User: The target is a plasmid stabilization system protein from Actinomycetes: MNWHVSRSPHTIDAILGLPVEAQLALLDLIEALEVDPYAVSEPYGIDDKITRQASFGEHGLLVMLVNPLTSRITPLSFMWTG

The starting binder is a nanobody: EVQLVESGGGLVQAGGSLRLFCAASGFISRILFSAWLRQAPGKRREWVALIPEDGSTEYAKSVKDRFTISRDNAKNTVSLQMNSLKPEDTAIYFCAKLIQDRDEVSASWGQGTQVTVSS

A model of the two together, with the target as the first chain:
Amino acid sequence: MNWHVSRSPHTIDAILGLPVEAQLALLDLIEALEVDPYAVSEPYGIDDKITRQASFGEHGLLVMLVNPLTSRITPLSFMWTG
Amino acid sequence: EVQLVESGGGLVQAGGSLRLFCAASGFISRILFSAWLRQAPGKRREWVALIPEDGSTEYAKSVKDRFTISRDNAKNTVSLQMNSLKPEDTAIYFCAKLIQDRDEVSASWGQGTQVTVSS
């Protein structure tokens, strides 16, 4: 199955605003999301099968919408606490 | 679909040099950054060097001042010059890019090229 990570105007800016360590960790996460987002994520709040979270690196958290009907992932926020 | 192919690996004596190349095929509208990573036997894959869109290069501490990442936008290639090689630099070296294409962001990886540094 081939999943696609969508961009919004803020997605690119958010990624480029992260530290180098976080950007490199996103390479691994994005590759894994493209294969199977459910294998690398868990529900964000109530499990509606759509709103999910995934960690990247030691300090990163991505909150996203996962749409299995379109095989698209829409990032909502990137957080890095390091 | 973007495909990355690494080349330039091989066997070299300690203290020697190698230059790796990463060629991209397919249409690429925007490269957010390119990176070199490596994986030694039995170890986790680690980053080596990164070159973002603005050209402000970054290096892992273990290779700083010995390795240089550069890119040639006209040839659509990224390279890694590796000097003063040590046996601990022995690994499979991977090229990776974070790419933005229209309404998508994707990660692209090469299959890797082996670098072996003998004492």
């Amino acid at each position: 199955m081939n999943w696609h990570v969508s961009r919004s105007p803020h997605t690119i800016d958010a990624i480029l605003g992260l530290p180098v360590e976080a950007q490199l960790a996103l390479l691994d996460l994005i590759e894994a999301l493209e294969v199977d987002p459910y294998a690398v994520s868990e529900p964000y709040g109530i499990d509606d099968k759509i709103t999910r979270q995934a960690s990247f690196g030691e300090h990163g958290l991505l909150v996203m919408l996962v749409n299995p009907l379109t095989s698209r992932i829409t990032p909502l926020s990137f957080m890095w606490t390091g | 679909e973007v495909q990355l192919v690494e080349s330039g690996g091989g066997l070299v004596q300690a203290g020697g040099s190698l230059r790796l190349f990463c060629a991209a095929s397919g249409f690429i509208s925007r490269i957010l950054f390119s990176a070199w990573l490596r994986q030694a036997p039995g170890k986790r894959r680690e980053w080596v060097a990164l070159i973002p869109e603005d050209g402000s290069t970054e290096y892992a501490k273990s290779v700083k001042d010995r390795f240089t990442i550069s890119r040639d936008n006209a040839k659509n290639t990224v390279s890694l010059q590796m000097n003063s090689l040590k046996p601990e630099d022995t690994a499979i070296y991977f090229c990776a890019k974070l790419i933005q294409d229209r309404d998508e962001v994707s990660a692209s990886w090469g299959q890797g090229t082996q670098v072996t540094v003998s004492s």

Where do they meet?

Advisor: On a largely hydrophobic helical surface that includes target I12, I15, L16, V20, Q23, L24, L27 and I30, with acidic D28, E31 and E34 alongside. The site extends to the target's H4 to R7 loop and to R72 on a strand. Numbering is sequential along each chain and follows no antibody scheme. Every structure and outcome here is computed, not measured.

User: The first mutant has V105->D and S106->D in CDR3. V105 shares a backbone hydrogen bond with target V5, and S106 grazes target I30 and E34. Does it bind more tightly than the parent, meaning the best design so far?

Advisor: No, predicted binding is far weaker, and no reliable pose emerges. Two new carboxylates may be poorly tolerated beside a hydrophobic and acidic surface.

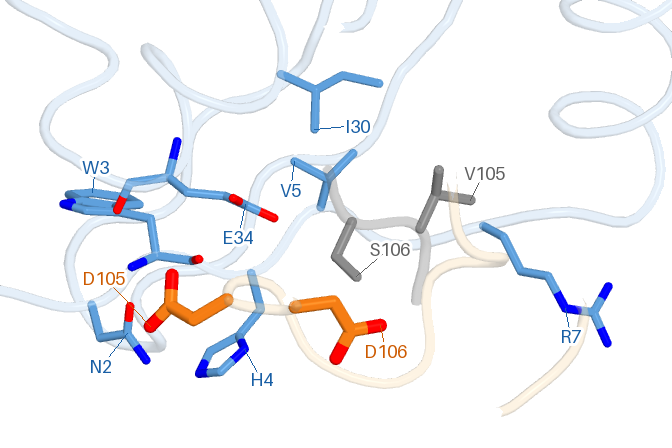
V105->D and S106->D laid onto the parent's pose near target V5, I30 and E34, with old side chains gray, new ones orange and target residues blue. Each close-up shows one of several predicted models, with close polar atoms joined by dashes; the text follows the consensus of the predictions, so the two can differ.

User: Does S29->D cost any binding? This CDR1 serine has no steady target contact.

Advisor: No cost; predicted binding holds. The aspartate makes no lasting contact either, which probably explains the tolerance. Only gains are carried forward, so the parent stays.

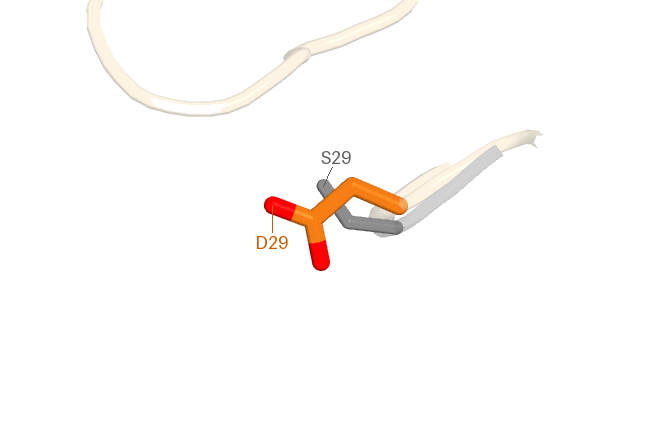
S29->D, with no target residue near enough to draw.

User: A107 in CDR3 rests against target L27, I30 and E31. Classify binding after A107->Y as increased, decreased or unchanged.

Advisor: Greatly decreased in the prediction, with no dependable pose. Alanine probably fills a space too tight for a ring.

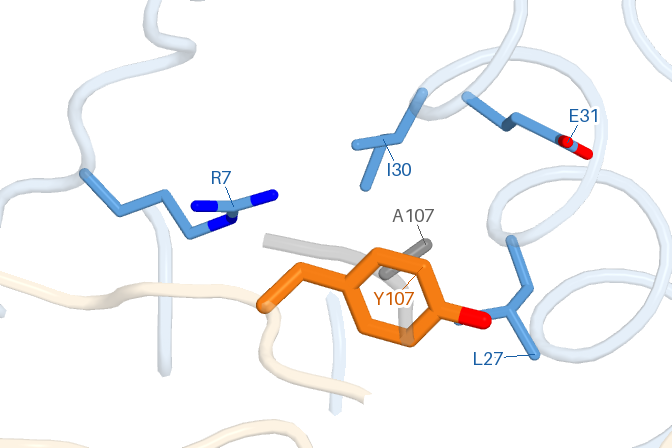
A107->Y beside target L27, I30 and E31.

User: Binder E104 lies against target H4, hydrogen-bonds to it and forms a salt bridge with target R72; S106 grazes target I30 and E34. E104->Y with S106->W would impair recognition. True?

Advisor: Not true; predicted recognition stays about steady. Y104 lies against H4 and hydrogen-bonds to R72, while W106 still only brushes the target. The salt bridge goes, as do binder D103's links to R72, so gains and losses may cancel.

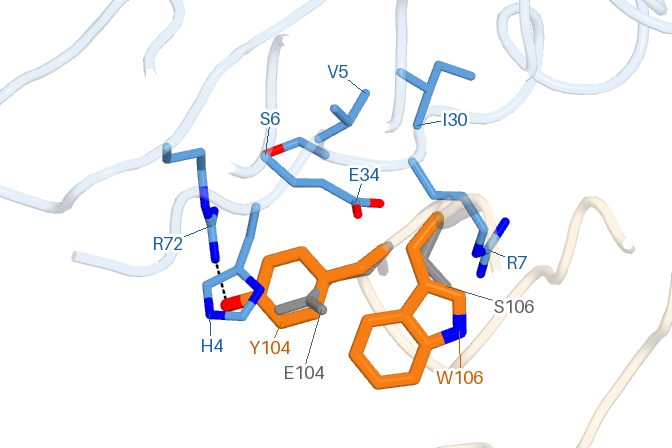
E104->Y and S106->W with target H4, I30, E34 and R72.

User: K97->I, where CDR3 just skims target L27: good idea or bad?

Advisor: Neither, really. Modelled binding holds steady. Isoleucine also just skims L27, so neither side chain seems to contribute much.

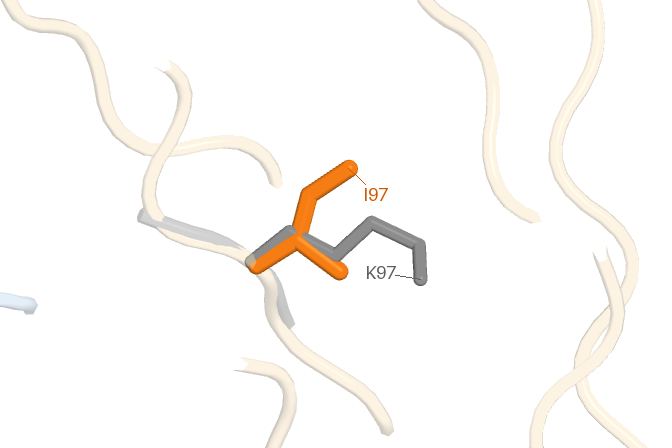
K97->I, with no target residue close enough to show.

User: E58 in CDR2 contacts target V20, and E104 still engages target H4 and R72. Does E58->S with E104->F bind more tightly?

Advisor: Yes, it is predicted to, and it becomes the parent. S58 keeps the V20 contact, and F104 lies against target H4, V5 and R72, although binder positions 103 and 104 lose their polar links to R72. Broader ring packing may outweigh those losses, but either swap could supply the gain.

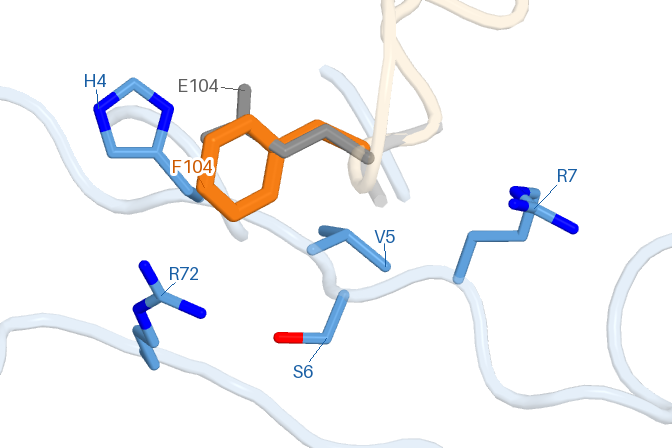
E104->F among target H4, V5 and R72.

User: In CDR1, R30 grazes target I12 and L32 sits against it; in CDR3, K97 skims target L27. Do R30->K, L32->G and K97->P together cost anything?

Advisor: Yes, the predicted loss is large, and the binder has no convincing placement. Glycine removes a hydrophobic side chain and proline may distort the base of CDR3, but their effects can't be separated.

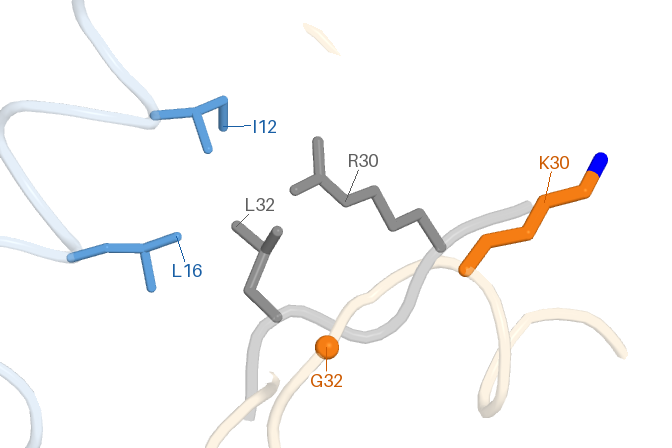
L32->G and R30->K laid onto the parent's pose near target I12 and L16.

User: Q100 in CDR3 leans on target R7 and I12. How would you classify binding after Q100->V?

Advisor: Increased, by prediction, making this the new parent. Valine keeps both contacts, while binder L32 shifts from target I12 to I15 and L16. A compact nonpolar group probably suits I12 and the aliphatic stem of R7 better than an amide does.

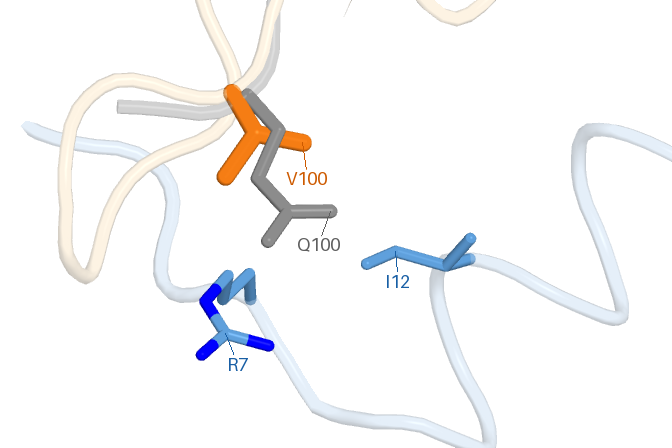
Q100->V beside target R7 and I12.

User: E53 in CDR2 hardly reaches target L16, and F104 lies against target H4, V5 and R72. E53->L with F104->Y would impair recognition. True?

Advisor: True, predicted recognition is impaired. Y104 gains a hydrogen bond to R72 but loses V5, and L53 remains marginal. The hydroxyl may pull the ring out of its best position, though the swap at 53 could also be responsible.

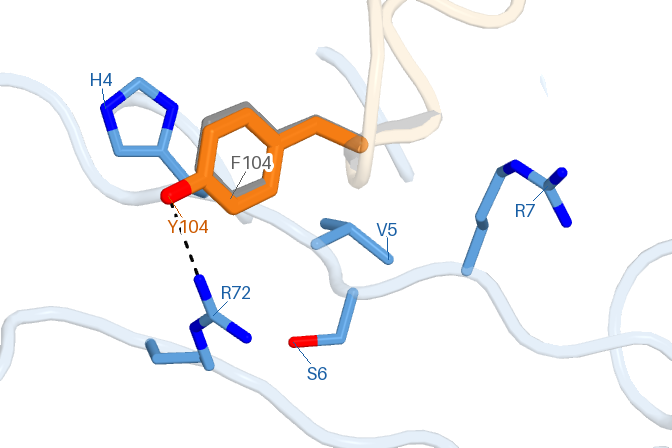
F104->Y with target H4, V5 and R72.

User: E53->Y alone, at that glancing contact with target L16: good idea or bad?

Advisor: Bad idea; computed binding drops sharply. Y53 has no steady contact, binder L98 and A107 come away from target L27, and binder W109 gains packing against target E31. The interface may shift, but the contacts at 53 don't explain so large a loss.

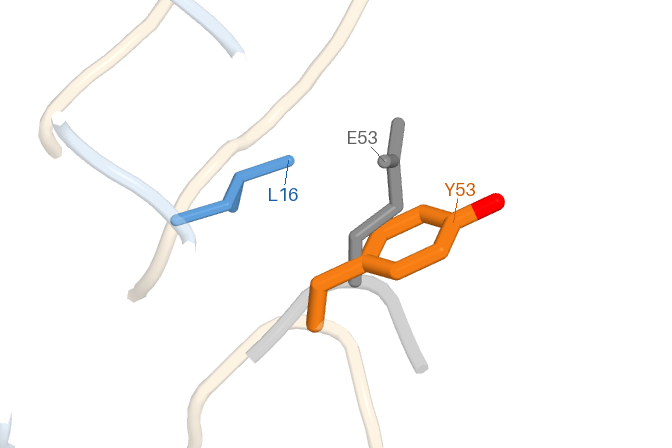
E53->Y near target L16.

User: In CDR3, L98 contacts target I15, L27 and I30, R102 has a backbone hydrogen bond to target R7, and V105 bonds to target V5 and touches R7. Do L98->V, R102->Y and V105->T tighten binding?

Advisor: No, predicted binding is much weaker. Both backbone bonds survive, but V98 loses I15 and T105 loses R7. Binder contacts with target D28 and E34 also go, as does F104's with V5. Reduced hydrophobic packing is a plausible cause, though no swap is isolated.

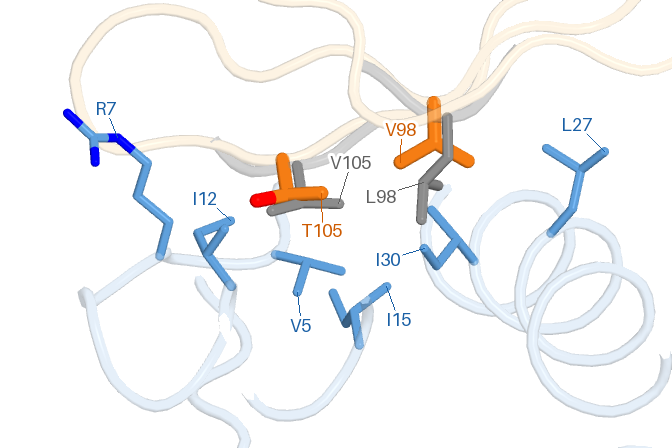
V105->T and L98->V with target V5, R7, I15, L27 and I30.

User: Binder S106 now hydrogen-bonds to target E34, and A107 rests against target L27, I30 and E31. Is there a cost to S106->Y with A107->R?

Advisor: Yes, a heavy predicted cost. R107 forms a salt bridge with E31 but leaves I30, and the hydrogen bonds from binder 106 to E34 and binder W109 to E31 disappear. As with tyrosine, bulk at 107 is the likely problem, even with a complementary charge.

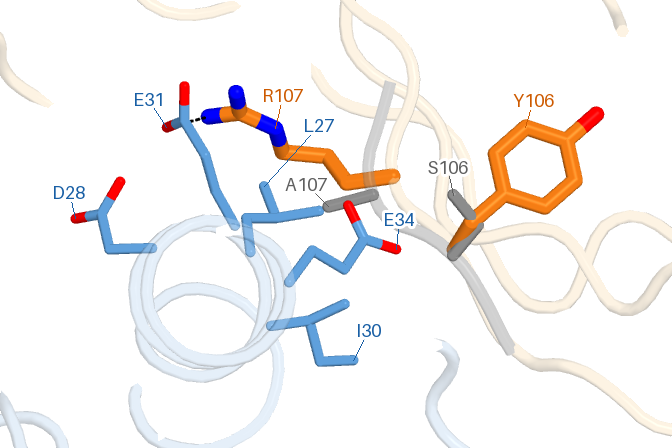
A107->R and S106->Y with target L27, I30, E31 and E34.

User: Binder V100 contacts target R7 and I12, and R102 has its backbone bond to R7. Classify the effect of V100->K with R102->Q.

Advisor: Predicted binding is greatly decreased. Q102 keeps the bond, but K100 loses I12 and brings a positive charge close to R7. Repulsion probably contributes.

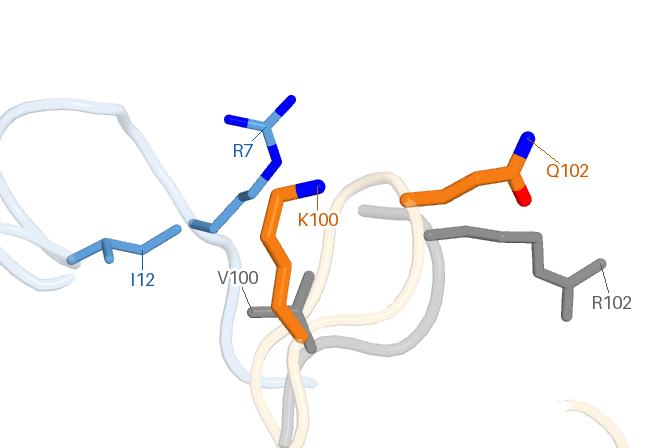
V100->K and R102->Q near target R7 and I12.

User: F33 in CDR1 lies across target Q23 and L27. F33->S would impair recognition. True?

Advisor: True, modelled recognition suffers. Serine hydrogen-bonds to Q23 but no longer reaches L27, and binder L98 slips from target I15 to L26. One polar bond apparently can't replace the ring's packing.

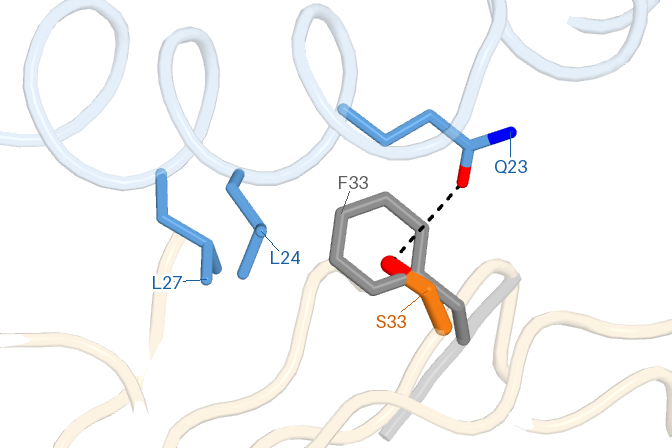
F33->S beside target Q23, L24 and L27.

User: In CDR2, L50 contacts target V20 and L24, and E53 grazes target L16; in CDR3, V105 holds target V5 and R7. L50->P, E53->D and V105->W: good idea or bad?

Advisor: Bad idea; expected binding falls steeply, leaving no trustworthy pose. Proline may disturb the binder's strand, or tryptophan may crowd the target's loop.

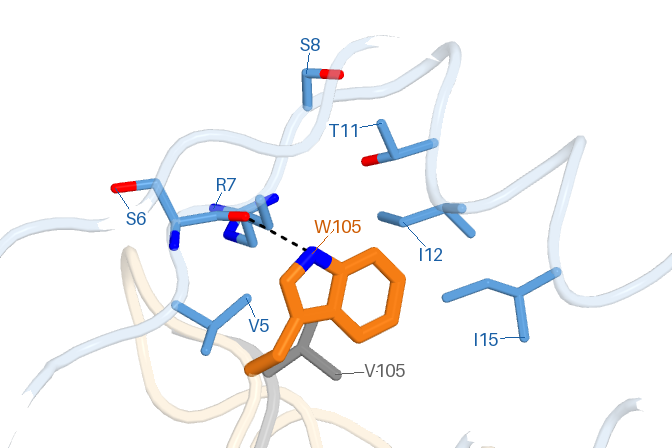
V105->W among target V5, R7, I12 and I15.

User: Does V105->P alone bind more tightly? The valine pairs with target V5 through its backbone and touches target R7.

Advisor: No, predicted binding is far weaker, with no settled pose. Proline lacks an amide hydrogen and restricts the backbone, so it probably breaks the pairing with V5.

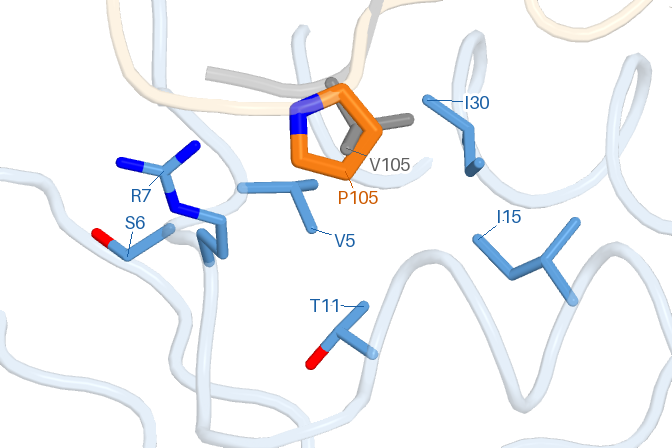
V105->P with target V5, S6 and R7.

User: S29 in CDR1, P52 in CDR2 and I99 in CDR3 all lack steady target contacts. Do S29->D, P52->Y and I99->Y cost anything?

Advisor: No, the mutant gains predicted binding and becomes the parent. Y52 lies against target Q23 and hydrogen-bonds to it, while D29 and Y99 make no lasting contact. Binder L32 loses target I15 and L16, and A107 loses target E31. The new Q23 contact is the likeliest source of the gain, especially as S29->D was neutral earlier, but Y99 may help indirectly.

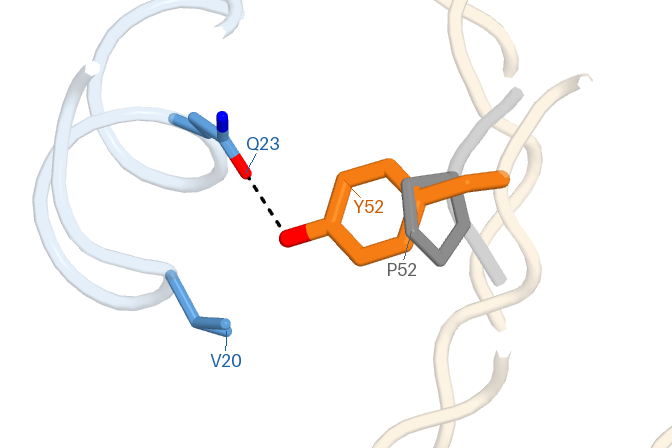
P52->Y near target V20 and Q23.

User: Binder L98 now contacts target I15 and L27, and V105 still holds target V5 and R7. Classify binding after L98->V with V105->L.

Advisor: Decreased, in the prediction. L105 keeps the backbone bond and contacts target V5, I15 and I30 instead of R7, while V98 trades I15 for I30. Both mutants carrying V98 lose ground, suggesting that leucine's reach matters, although neither tests it alone.

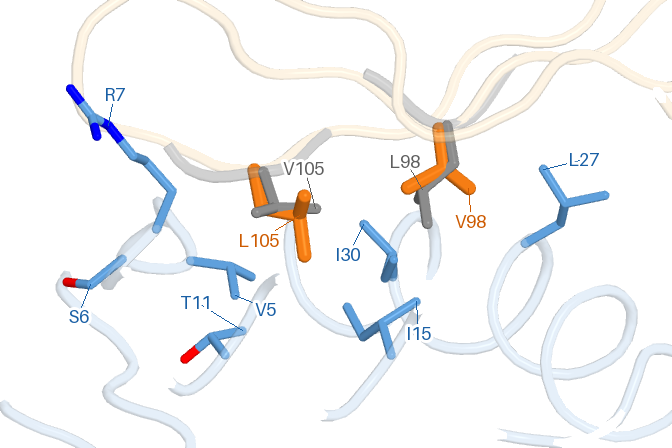
V105->L and L98->V with target V5, I15, L27 and I30.

User: F33->T, replacing the ring against target Q23 and L27, would impair recognition. True?

Advisor: True, predicted recognition is severely impaired. T33 hydrogen-bonds to Q23 but loses L27; binder Y52 loses its own bond to Q23, and L98 loses target I15. As with serine, a small polar residue seems unable to stand in for the ring.

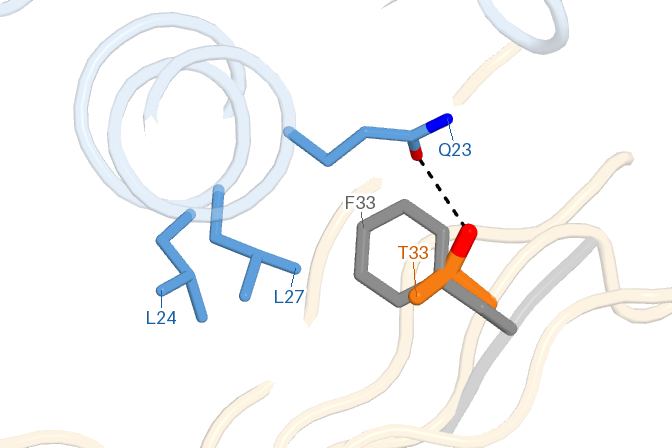
F33->T beside target Q23, L24 and L27.

User: Which design ranks best overall?

Advisor: The one carrying S29->D, P52->Y, E58->S, I99->Y, Q100->V and E104->F. It is predicted to bind far better than the start, with a confidently modelled interface: EVQLVESGGGLVQAGGSLRLFCAASGFIDRILFSAWLRQAPGKRREWVALIYEDGSTSYAKSVKDRFTISRDNAKNTVSLQMNSLKPEDTAIYFCAKLYVDRDFVSASWGQGTQVTVSS

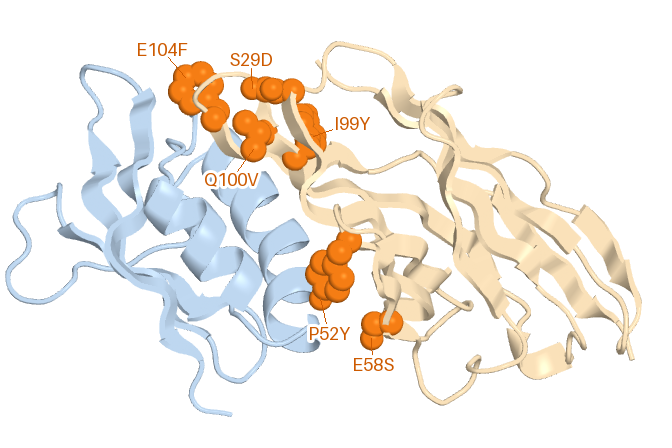
The whole final complex, with the target pale blue, the binder pale orange and side chains that differ from the start as orange spheres.

User: What does this target want from a binder?

Advisor: The predictions favor hydrophobic cover for the helical surface. Around target L27, that means a ring at binder 33, probably leucine at 98 and a small residue at 107, supported by A96 and W109. Binder W47 and L50 cover target L24.

Along the target's loop, they favor backbone pairing by binder D103 and V105, a compact nonpolar residue at 100 and probably phenylalanine at 104. Polar links complete the interface: binder Y52 to target Q23, R45 to D28, W109 to E31 and S106 to E34.

They disfavor bulk at binder 107, proline at 105, small polar residues at 33, tyrosine at 53 and probably positive charge beside target R7. In these models, a new hydrogen bond or salt bridge does not make up for lost hydrophobic packing at the same position.